# Side-chain replacements in an antibody Fv modelled against acylphosphatase

The surface of acylphosphatase covered by this antibody Fv combines exposed strands with a loop near the end of the target chain. The heavy chain lies over the strands, and both antibody chains meet at the loop. All structures and binding outcomes described here come from calculation, and none has been measured.

Target sequence: MQRVQILVSGKVQMVFFRVYTQKFARELSDVSGYVRNLPDGRVEILAEGSKESLAKLVNWAQKKGSPGSRVTKTDVKWNEIKIREYSDFQITY

Starting Fv: VH: QVQLKESGPGILQPSQTLSLTCSFSGFSLEEFGFMFSWIRQPSGKGLEWLAHINWLDGKAYNPSLKSRLKISKDTSNNQVFLKITSVDTADTATYYCVQIGEGYWGQGTSVTVSS VL: DIVLTQSPGSLAVSLGQRATISCRASESVVELGQSNLHWYQQKPGQPPKLLIYRADERDSGIPDRFSGSGSRTDFTLTINPVEADDVATYYCQQHRNLPMTFGAGTKLEIK

Predicted starting complex, target first:
Amino acid sequence: MQRVQILVSGKVQMVFFRVYTQKFARELSDVSGYVRNLPDGRVEILAEGSKESLAKLVNWAQKKGSPGSRVTKTDVKWNEIKIREYSDFQITY
Amino acid sequence: QVQLKESGPGILQPSQTLSLTCSFSGFSLEEFGFMFSWIRQPSGKGLEWLAHINWLDGKAYNPSLKSRLKISKDTSNNQVFLKITSVDTADTATYYCVQIGEGYWGQGTSVTVSS
Amino acid sequence: DIVLTQSPGSLAVSLGQRATISCRASESVVELGQSNLHWYQQKPGQPPKLLIYRADERDSGIPDRFSGSGSRTDFTLTINPVEADDVATYYCQQHRNLPMTFGAGTKLEIK
């Protein structure tokens, strides 16, 4: 089981990016974690799940995002984990 | 390697506030997005989860103890803290700092509340 | 709260024999396709040590004689063969819901 941190740069705040992220993550059968706006204008996604499901989330964040967004860069960090620490996928602040 | 070390007062009297510190090495609280828990164990008894804090300062408490617990962190010093107010002899236990996600446990610190 | 009921409370087993420890959850510990049920070993004077995570995955450095099985609410830790070094108390733990909870423990002794 993996954990991924995705830092998303671009026009990604005030465009419903977090709502669409939560919706996409919840459609993946095994993903938990959170999405939040950062003070520097980026969006952070922290997600736990299978490598396959998380790769889909990373690809969505890199290539699509919310309809009103424009993603210019993603910074992605992966870790292997043993025990899931998040039980749902939530918007946090 | 991640290492966790608890420290505390050893002995308290009833009604005092128990203050516990967990010190980390082998990673930074800023770098890993880990969640840290306090878990206690009375001598010869089972394990009880008390609270957790994540690197975003998200907190949760055991509902049975929530009014008496305060968890906090100092990210720059790689420390997590727990306070338990109005202690009683029932709070006598070994207290562990735990990183559940990787299965890392501290050695524990023994706390006795003497009557 | 999810209550974990361990049985037996204590167990005496001869060296070389099989020990079987049960953990029953008051509701399913499965979430997102994974069992959130874990096993710990605690030797006297030591902190708990992770043995098995996600019901059946051995932690690094845990011998093959430790195995976990089960699903949803009914889980088993098996030690086969039992060695002298296995004298300890064994706990199951769930992290499907907060508060995370532990079983009351099973004390293993050598006959």

Residues are numbered sequentially along each chain rather than by an antibody convention. At the outset, heavy-chain CDR-H3 forms backbone hydrogen bonds with target Lys82, Ile83 and Glu85, while light-chain residues gather around Ile83 and form a salt bridge with Lys82. Each mutant is made from, and compared with, the best design so far, called the incumbent.

1. Heavy-chain Ile100 to Gly (CDR-H3), with light-chain Arg96 to Phe (CDR-L3), is predicted to weaken binding. In the incumbent, Ile100 rests against target Ile83, and Arg96 only grazes target Ser87. The mutant cannot be placed reliably. Glycine removes a hydrophobic contact and loosens the backbone, a plausible cost, but the two replacements cannot be separated. The starting design is retained.

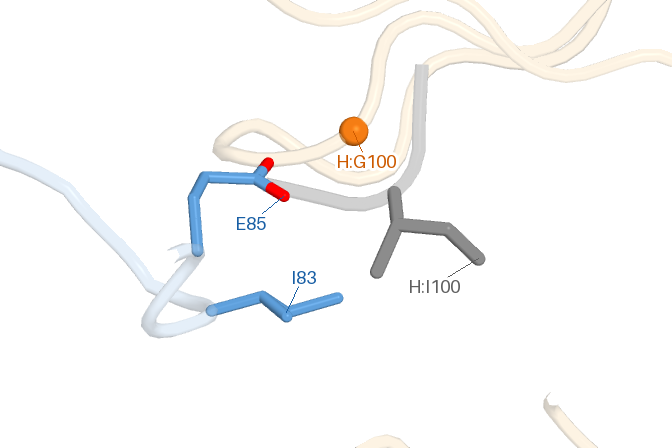
Heavy-chain Ile100 to Gly beside target Ile83 and Glu85, with the old side chain gray, the new one orange and target residues blue, as in all close-ups. These views use one predicted model apiece and draw its polar contacts as dashes; a bond that most other predictions lack is treated as absent in the text.

2. Heavy-chain Gly101 to Pro, in CDR-H3, is strongly disfavored by the calculation and is dropped. The glycine backbone hydrogen-bonds to the backbones of target Lys82 and Ile83, and also to Glu85. No dependable pose emerges for the mutant. Proline lacks an amide hydrogen and restricts the backbone, so it probably cannot sustain this pairing.

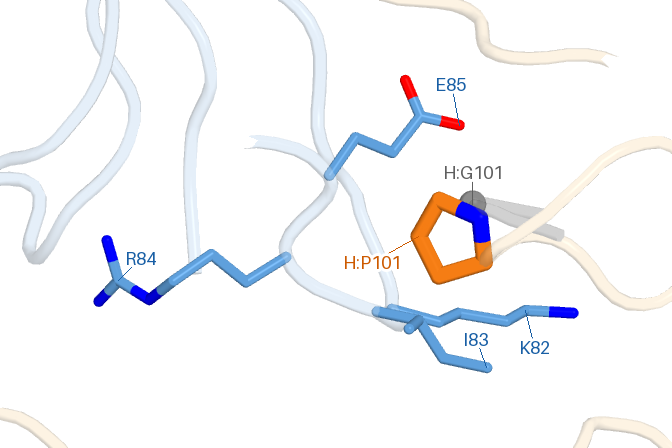
Heavy-chain Gly101 to Pro, laid onto the earlier design's pose, with target Lys82, Ile83, Arg84 and Glu85.

3. Light-chain Leu32 to Gln (CDR-L1), with light-chain Arg96 to Val, leaves predicted binding about the same. Leucine lies against target Asp30, Ser32 and Arg84, whereas glutamine meets Ser29 and Asp30. Valine, like arginine, only brushes target Ser87. This polar rim appears tolerant, but neither replacement is kept.

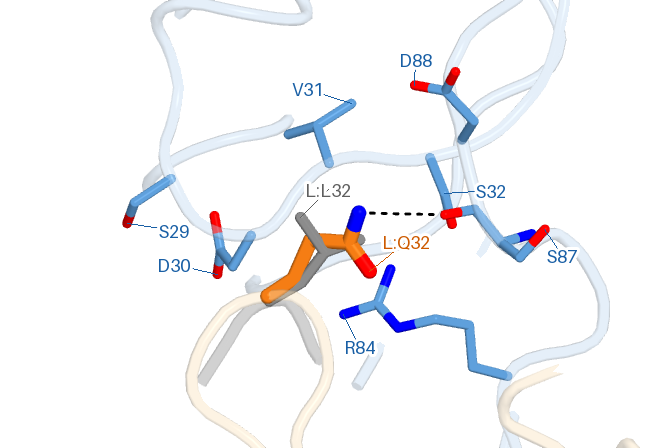
Light-chain Leu32 to Gln near target Ser29, Asp30, Ser32 and Arg84.

4. Heavy-chain Asn54 to Ile (CDR-H2), with heavy-chain Gly101 to Tyr, is expected to give a much weaker binder. Asn54 has only marginal contact with target Tyr86, while Gly101 supplies the backbone pairing. The mutant's position is uncertain. An aromatic ring may crowd that close approach, although the isoleucine could also contribute. Both are discarded.

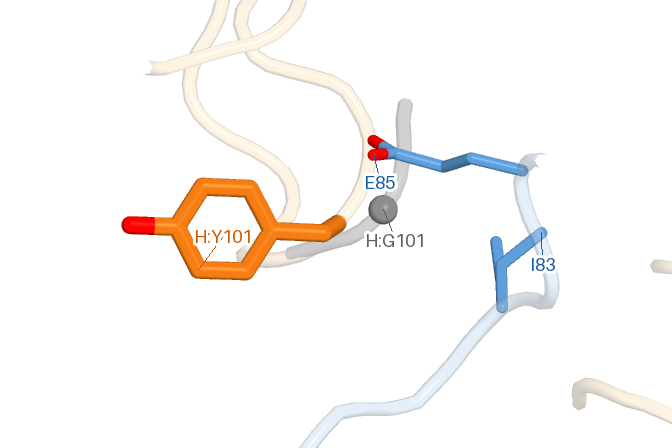
Heavy-chain Gly101 to Tyr, laid onto the earlier design's pose, with target Ile83 and Glu85.

5. Heavy-chain Met35 to His, in CDR-H1, is essentially neutral in the calculation. Histidine preserves methionine's contacts with target Glu85 and Tyr86 and adds a hydrogen bond to Tyr86. Elsewhere, light-chain Leu50 reaches target Lys82, and light-chain Gln34 leaves target Met1. The new bond may merely repay the cost of taking a polar ring out of water. Methionine stays.

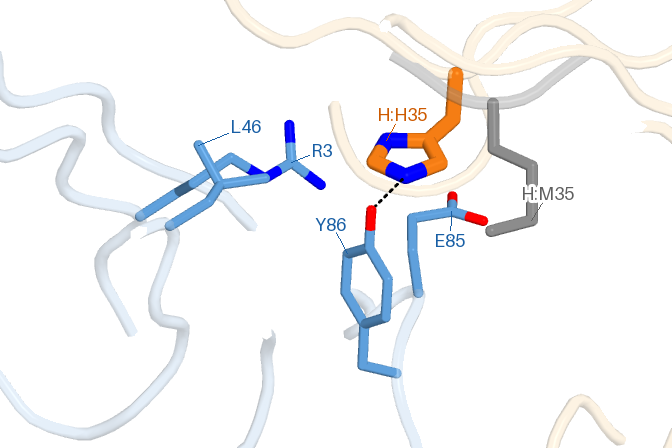
Heavy-chain Met35 to His beside target Glu85 and Tyr86.

6. For heavy-chain Phe34 to Gln, in CDR-H1, the predicted effect is strongly negative. The phenylalanine makes only glancing contact with target Arg3, yet the mutant has no reliable pose. Direct contacts do not explain this; the ring may instead support the shape of its own loop. Phe34 is retained.

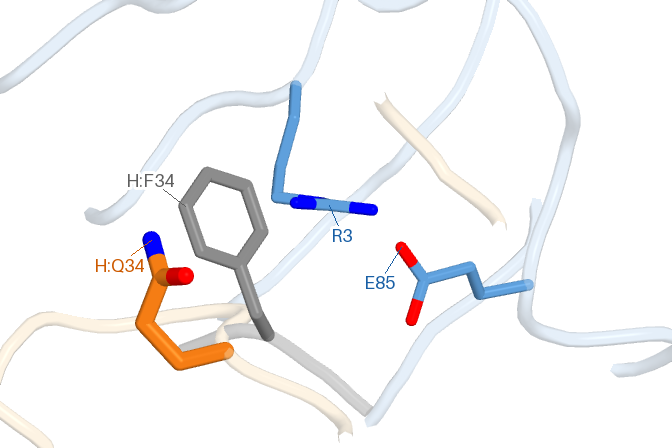
Heavy-chain Phe34 to Gln with target Arg3 and Glu85.

7. Heavy-chain Ile100 to Leu makes little difference to predicted binding. Firm contact with target Ile83 gives way to light contact with Ile83 and Glu85, while heavy-chain Phe32 gains contact with target Arg3. Either branched hydrophobic side chain seems adequate here, and the incumbent stands.

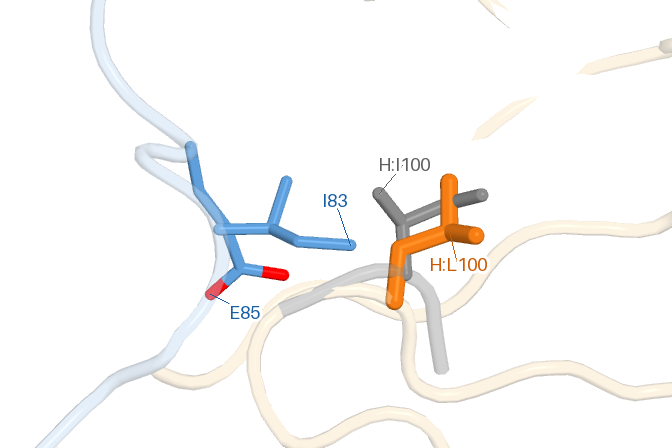
Heavy-chain Ile100 to Leu beside target Ile83 and Glu85.

8. Heavy-chain Gly58 to Gln, in CDR-H2, is predicted to bind much more tightly. Glycine has no consistent target contact, and glutamine only skims target Tyr34, Tyr86 and Thr92. Elsewhere, the heavy-chain Gly33 backbone gains a hydrogen bond to target Tyr86, and heavy-chain Ile100 gains contact and a backbone hydrogen bond with target Glu85. Light-chain Gln34 loses target Met1. Glutamine's own contacts seem too slight for so large an effect, suggesting that it helps the heavy chain settle differently. This mutant becomes the incumbent.

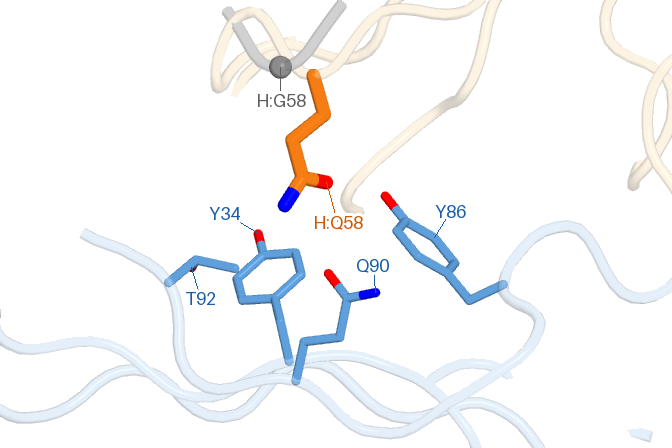
Heavy-chain Gly58 to Gln near target Tyr34, Tyr86 and Thr92.

9. Heavy-chain Gly33 to Ile, in CDR-H1, is predicted to weaken binding greatly. Isoleucine contacts target Arg3, Gln5, Leu46 and Asn79, but the backbone hydrogen bond to Tyr86 disappears. Heavy-chain Glu31 loses its backbone bond to target Gln5 and its salt bridge with Lys77, and heavy-chain Ile100 loses its bond to target Glu85. The added bulk probably displaces the loop, and the mutant is set aside.

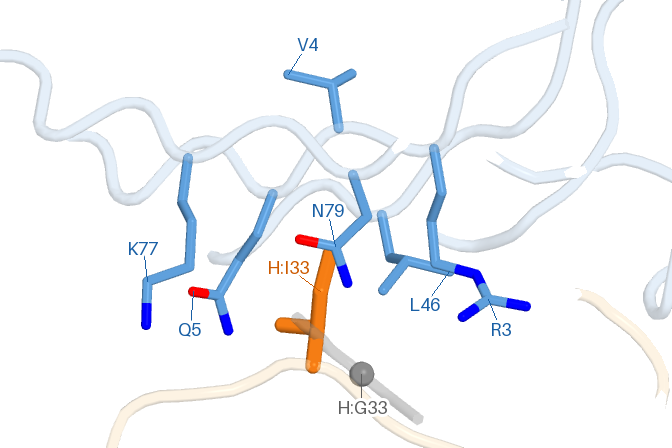
Heavy-chain Gly33 to Ile, with the old binder laid onto the new pose, among target Arg3, Gln5, Leu46 and Asn79.

10. Heavy-chain Gly33 to Ser, with heavy-chain Phe34 to Tyr, is disfavored by the calculation. Serine meets target Leu46 instead of bonding to Tyr86, and tyrosine keeps a faint contact with target Arg3 but not Asn79. Heavy-chain Glu31 and Ile100 lose the same bonds as before, although light-chain His95 gains contact with target Glu85 and a hydrogen bond to the Arg84 backbone. Even a small side chain may disturb position 33, though the tyrosine could share responsibility. Neither is kept.

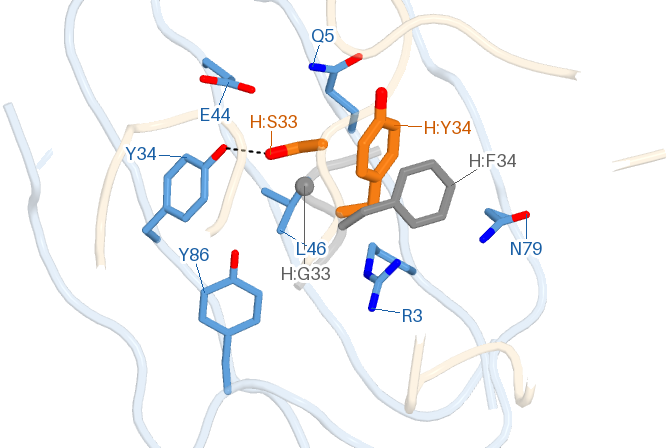
Heavy-chain Gly33 to Ser and Phe34 to Tyr near target Arg3, Leu46, Asn79 and Tyr86.

11. Heavy-chain Gly101 to Phe, with light-chain Glu31 to Arg (CDR-L1), is predicted to bind far more weakly. Phenylalanine lies against target Ile83 and Glu85, but the backbone hydrogen bonds of position 101 are gone. Arginine, like glutamate, contacts target Ser87. CDR-H1 also exchanges partners, losing its salt bridge with target Lys77. The lost pairing is the likelier cause, although the charge reversal is not tested alone. The incumbent is unchanged.

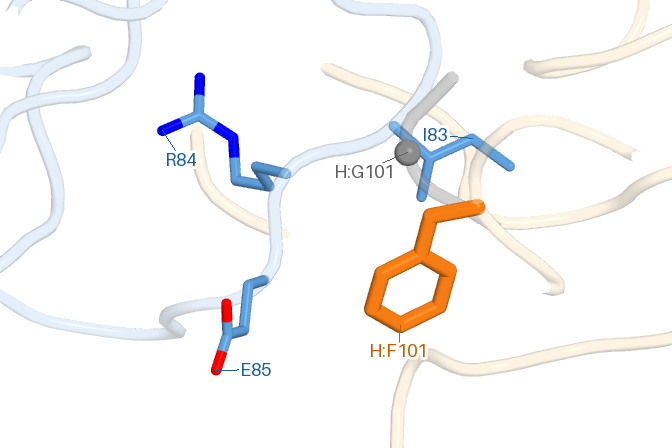
Heavy-chain Gly101 to Phe with target Ile83, Arg84 and Glu85.

12. Heavy-chain Met35 to Phe, with heavy-chain Trp55 to Tyr (CDR-H2), is predicted to strengthen binding. Phenylalanine keeps the contacts with target Glu85 and Tyr86. Tryptophan by now only brushes target Tyr34, Arg36 and Glu44, whereas tyrosine hydrogen-bonds to Glu44, a natural partner for its hydroxyl. Heavy-chain Phe32 gains contact with target Arg3, Gln5 and Leu46. The bonds from heavy-chain Glu31 and Gly33 are lost again, so their loss alone need not be costly. Neither replacement can be credited separately, and both enter the incumbent.

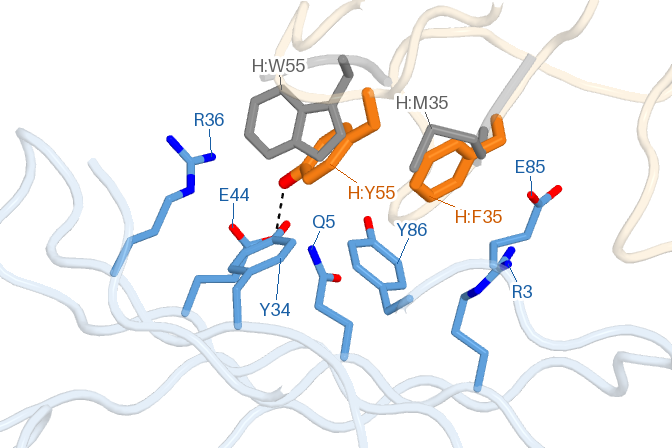
Heavy-chain Trp55 to Tyr and Met35 to Phe near target Tyr34, Arg36, Glu44, Glu85 and Tyr86.

13. Heavy-chain Phe32 to His (CDR-H1), with light-chain Arg54 to Leu (CDR-L2), has a large negative predicted effect. Phenylalanine spreads across target Arg3, Gln5, Leu46, Lys77 and Asn79; histidine retains only Gln5 among these, hydrogen-bonding to it and to Glu44. Arginine contacts target Met1 and bonds to the Lys82 backbone, whereas leucine scarcely reaches either. Reduced packing, the lost bond or both may be responsible, and the pair is rejected.

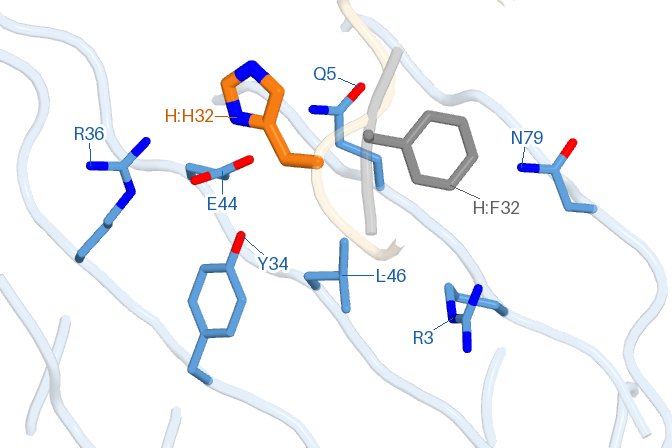
Heavy-chain Phe32 to His among target Arg3, Gln5, Glu44, Leu46 and Asn79.

14. Heavy-chain Leu56 to Ile (CDR-H2), with light-chain Glu31 to Asp, brings no appreciable predicted change. Isoleucine, like leucine, sits against target Tyr34 and Arg36. The shorter aspartate loses target Arg84 and only grazes Ser87, while heavy-chain Glu102 gains a backbone hydrogen bond to target Lys82. These conservative replacements appear tolerated but are not carried forward.

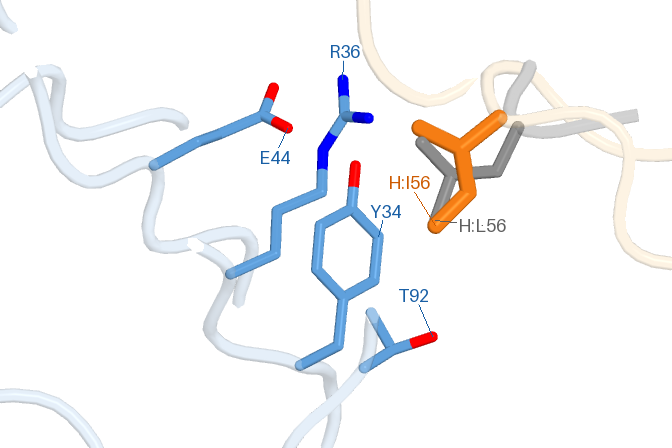
Heavy-chain Leu56 to Ile beside target Tyr34 and Arg36.

15. Heavy-chain Gly101 to Ser, with light-chain Glu31 to Leu, is favored by the calculation. Serine preserves the backbone pairing with target Lys82 and Ile83, hydrogen-bonds to Glu85, and adds contact with Ile81 and Glu85. Leucine keeps glutamate's contacts with target Arg84 and Ser87. Heavy-chain Glu31 and Gly33 regain their bonds to target Lys77 and Tyr86 respectively, while heavy-chain Phe32 trades packing against target Arg3 and Leu46 for a backbone bond to Arg3. Serine seems small enough to fit where rings do not, though the leucine may contribute to the gain. Both are adopted.

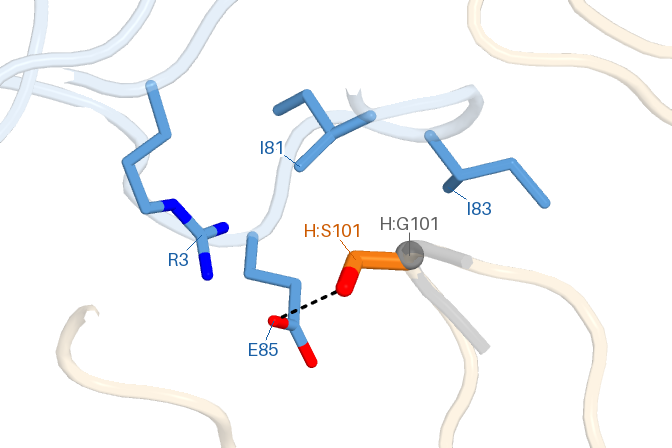
Heavy-chain Gly101 to Ser with target Ile81, Ile83 and Glu85.

The best design overall carries heavy-chain Met35 to Phe, Trp55 to Tyr, Gly58 to Gln and Gly101 to Ser, with light-chain Glu31 to Leu. Its interface is modelled with confidence, and it is predicted to bind much more tightly than the starting Fv.

Final Fv: VH: QVQLKESGPGILQPSQTLSLTCSFSGFSLEEFGFFFSWIRQPSGKGLEWLAHINYLDQKAYNPSLKSRLKISKDTSNNQVFLKITSVDTADTATYYCVQISEGYWGQGTSVTVSS VL: DIVLTQSPGSLAVSLGQRATISCRASESVVLLGQSNLHWYQQKPGQPPKLLIYRADERDSGIPDRFSGSGSRTDFTLTINPVEADDVATYYCQQHRNLPMTFGAGTKLEIK

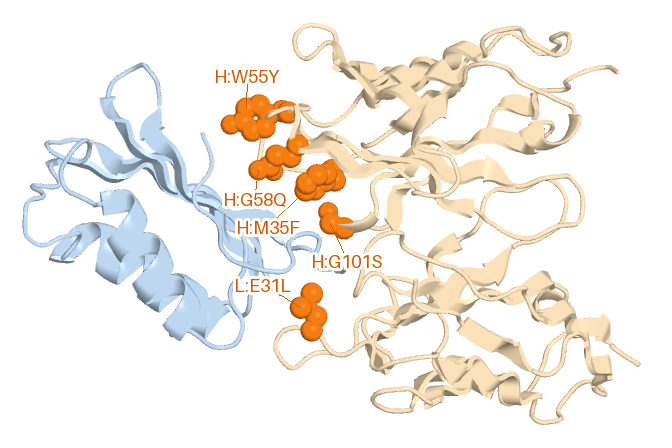
The final complex, with the target pale blue, the binder pale orange and side chains that differ from the start shown as orange spheres.

The predictions favor a binder that pairs closely with the target loop from Lys82 to Tyr86. Heavy-chain position 101 is best kept small, as glycine or serine, with its backbone free to hydrogen-bond. Target Ile83 is enclosed by heavy-chain Ile100 and light-chain His38, Leu50 and Tyr53, while target Lys82 takes a salt bridge from light-chain Asp59 and a backbone bond from light-chain Arg54.

Across the strands and beside target Tyr86, the favored heavy-chain arrangement has phenylalanines at 32, 34 and 35, glycine at 33, a tyrosine at 55 bonding to target Arg36 and Glu44, and a branched hydrophobic residue at 56. Of the retained replacements, only glutamine at heavy-chain 58 is shown to help on its own. The calculations argue against proline or aromatic rings at heavy-chain 101, bulk at 33 and glutamine in place of the ring at 34, and they suggest that extra contacts bring little when backbone pairing or loop shape is sacrificed.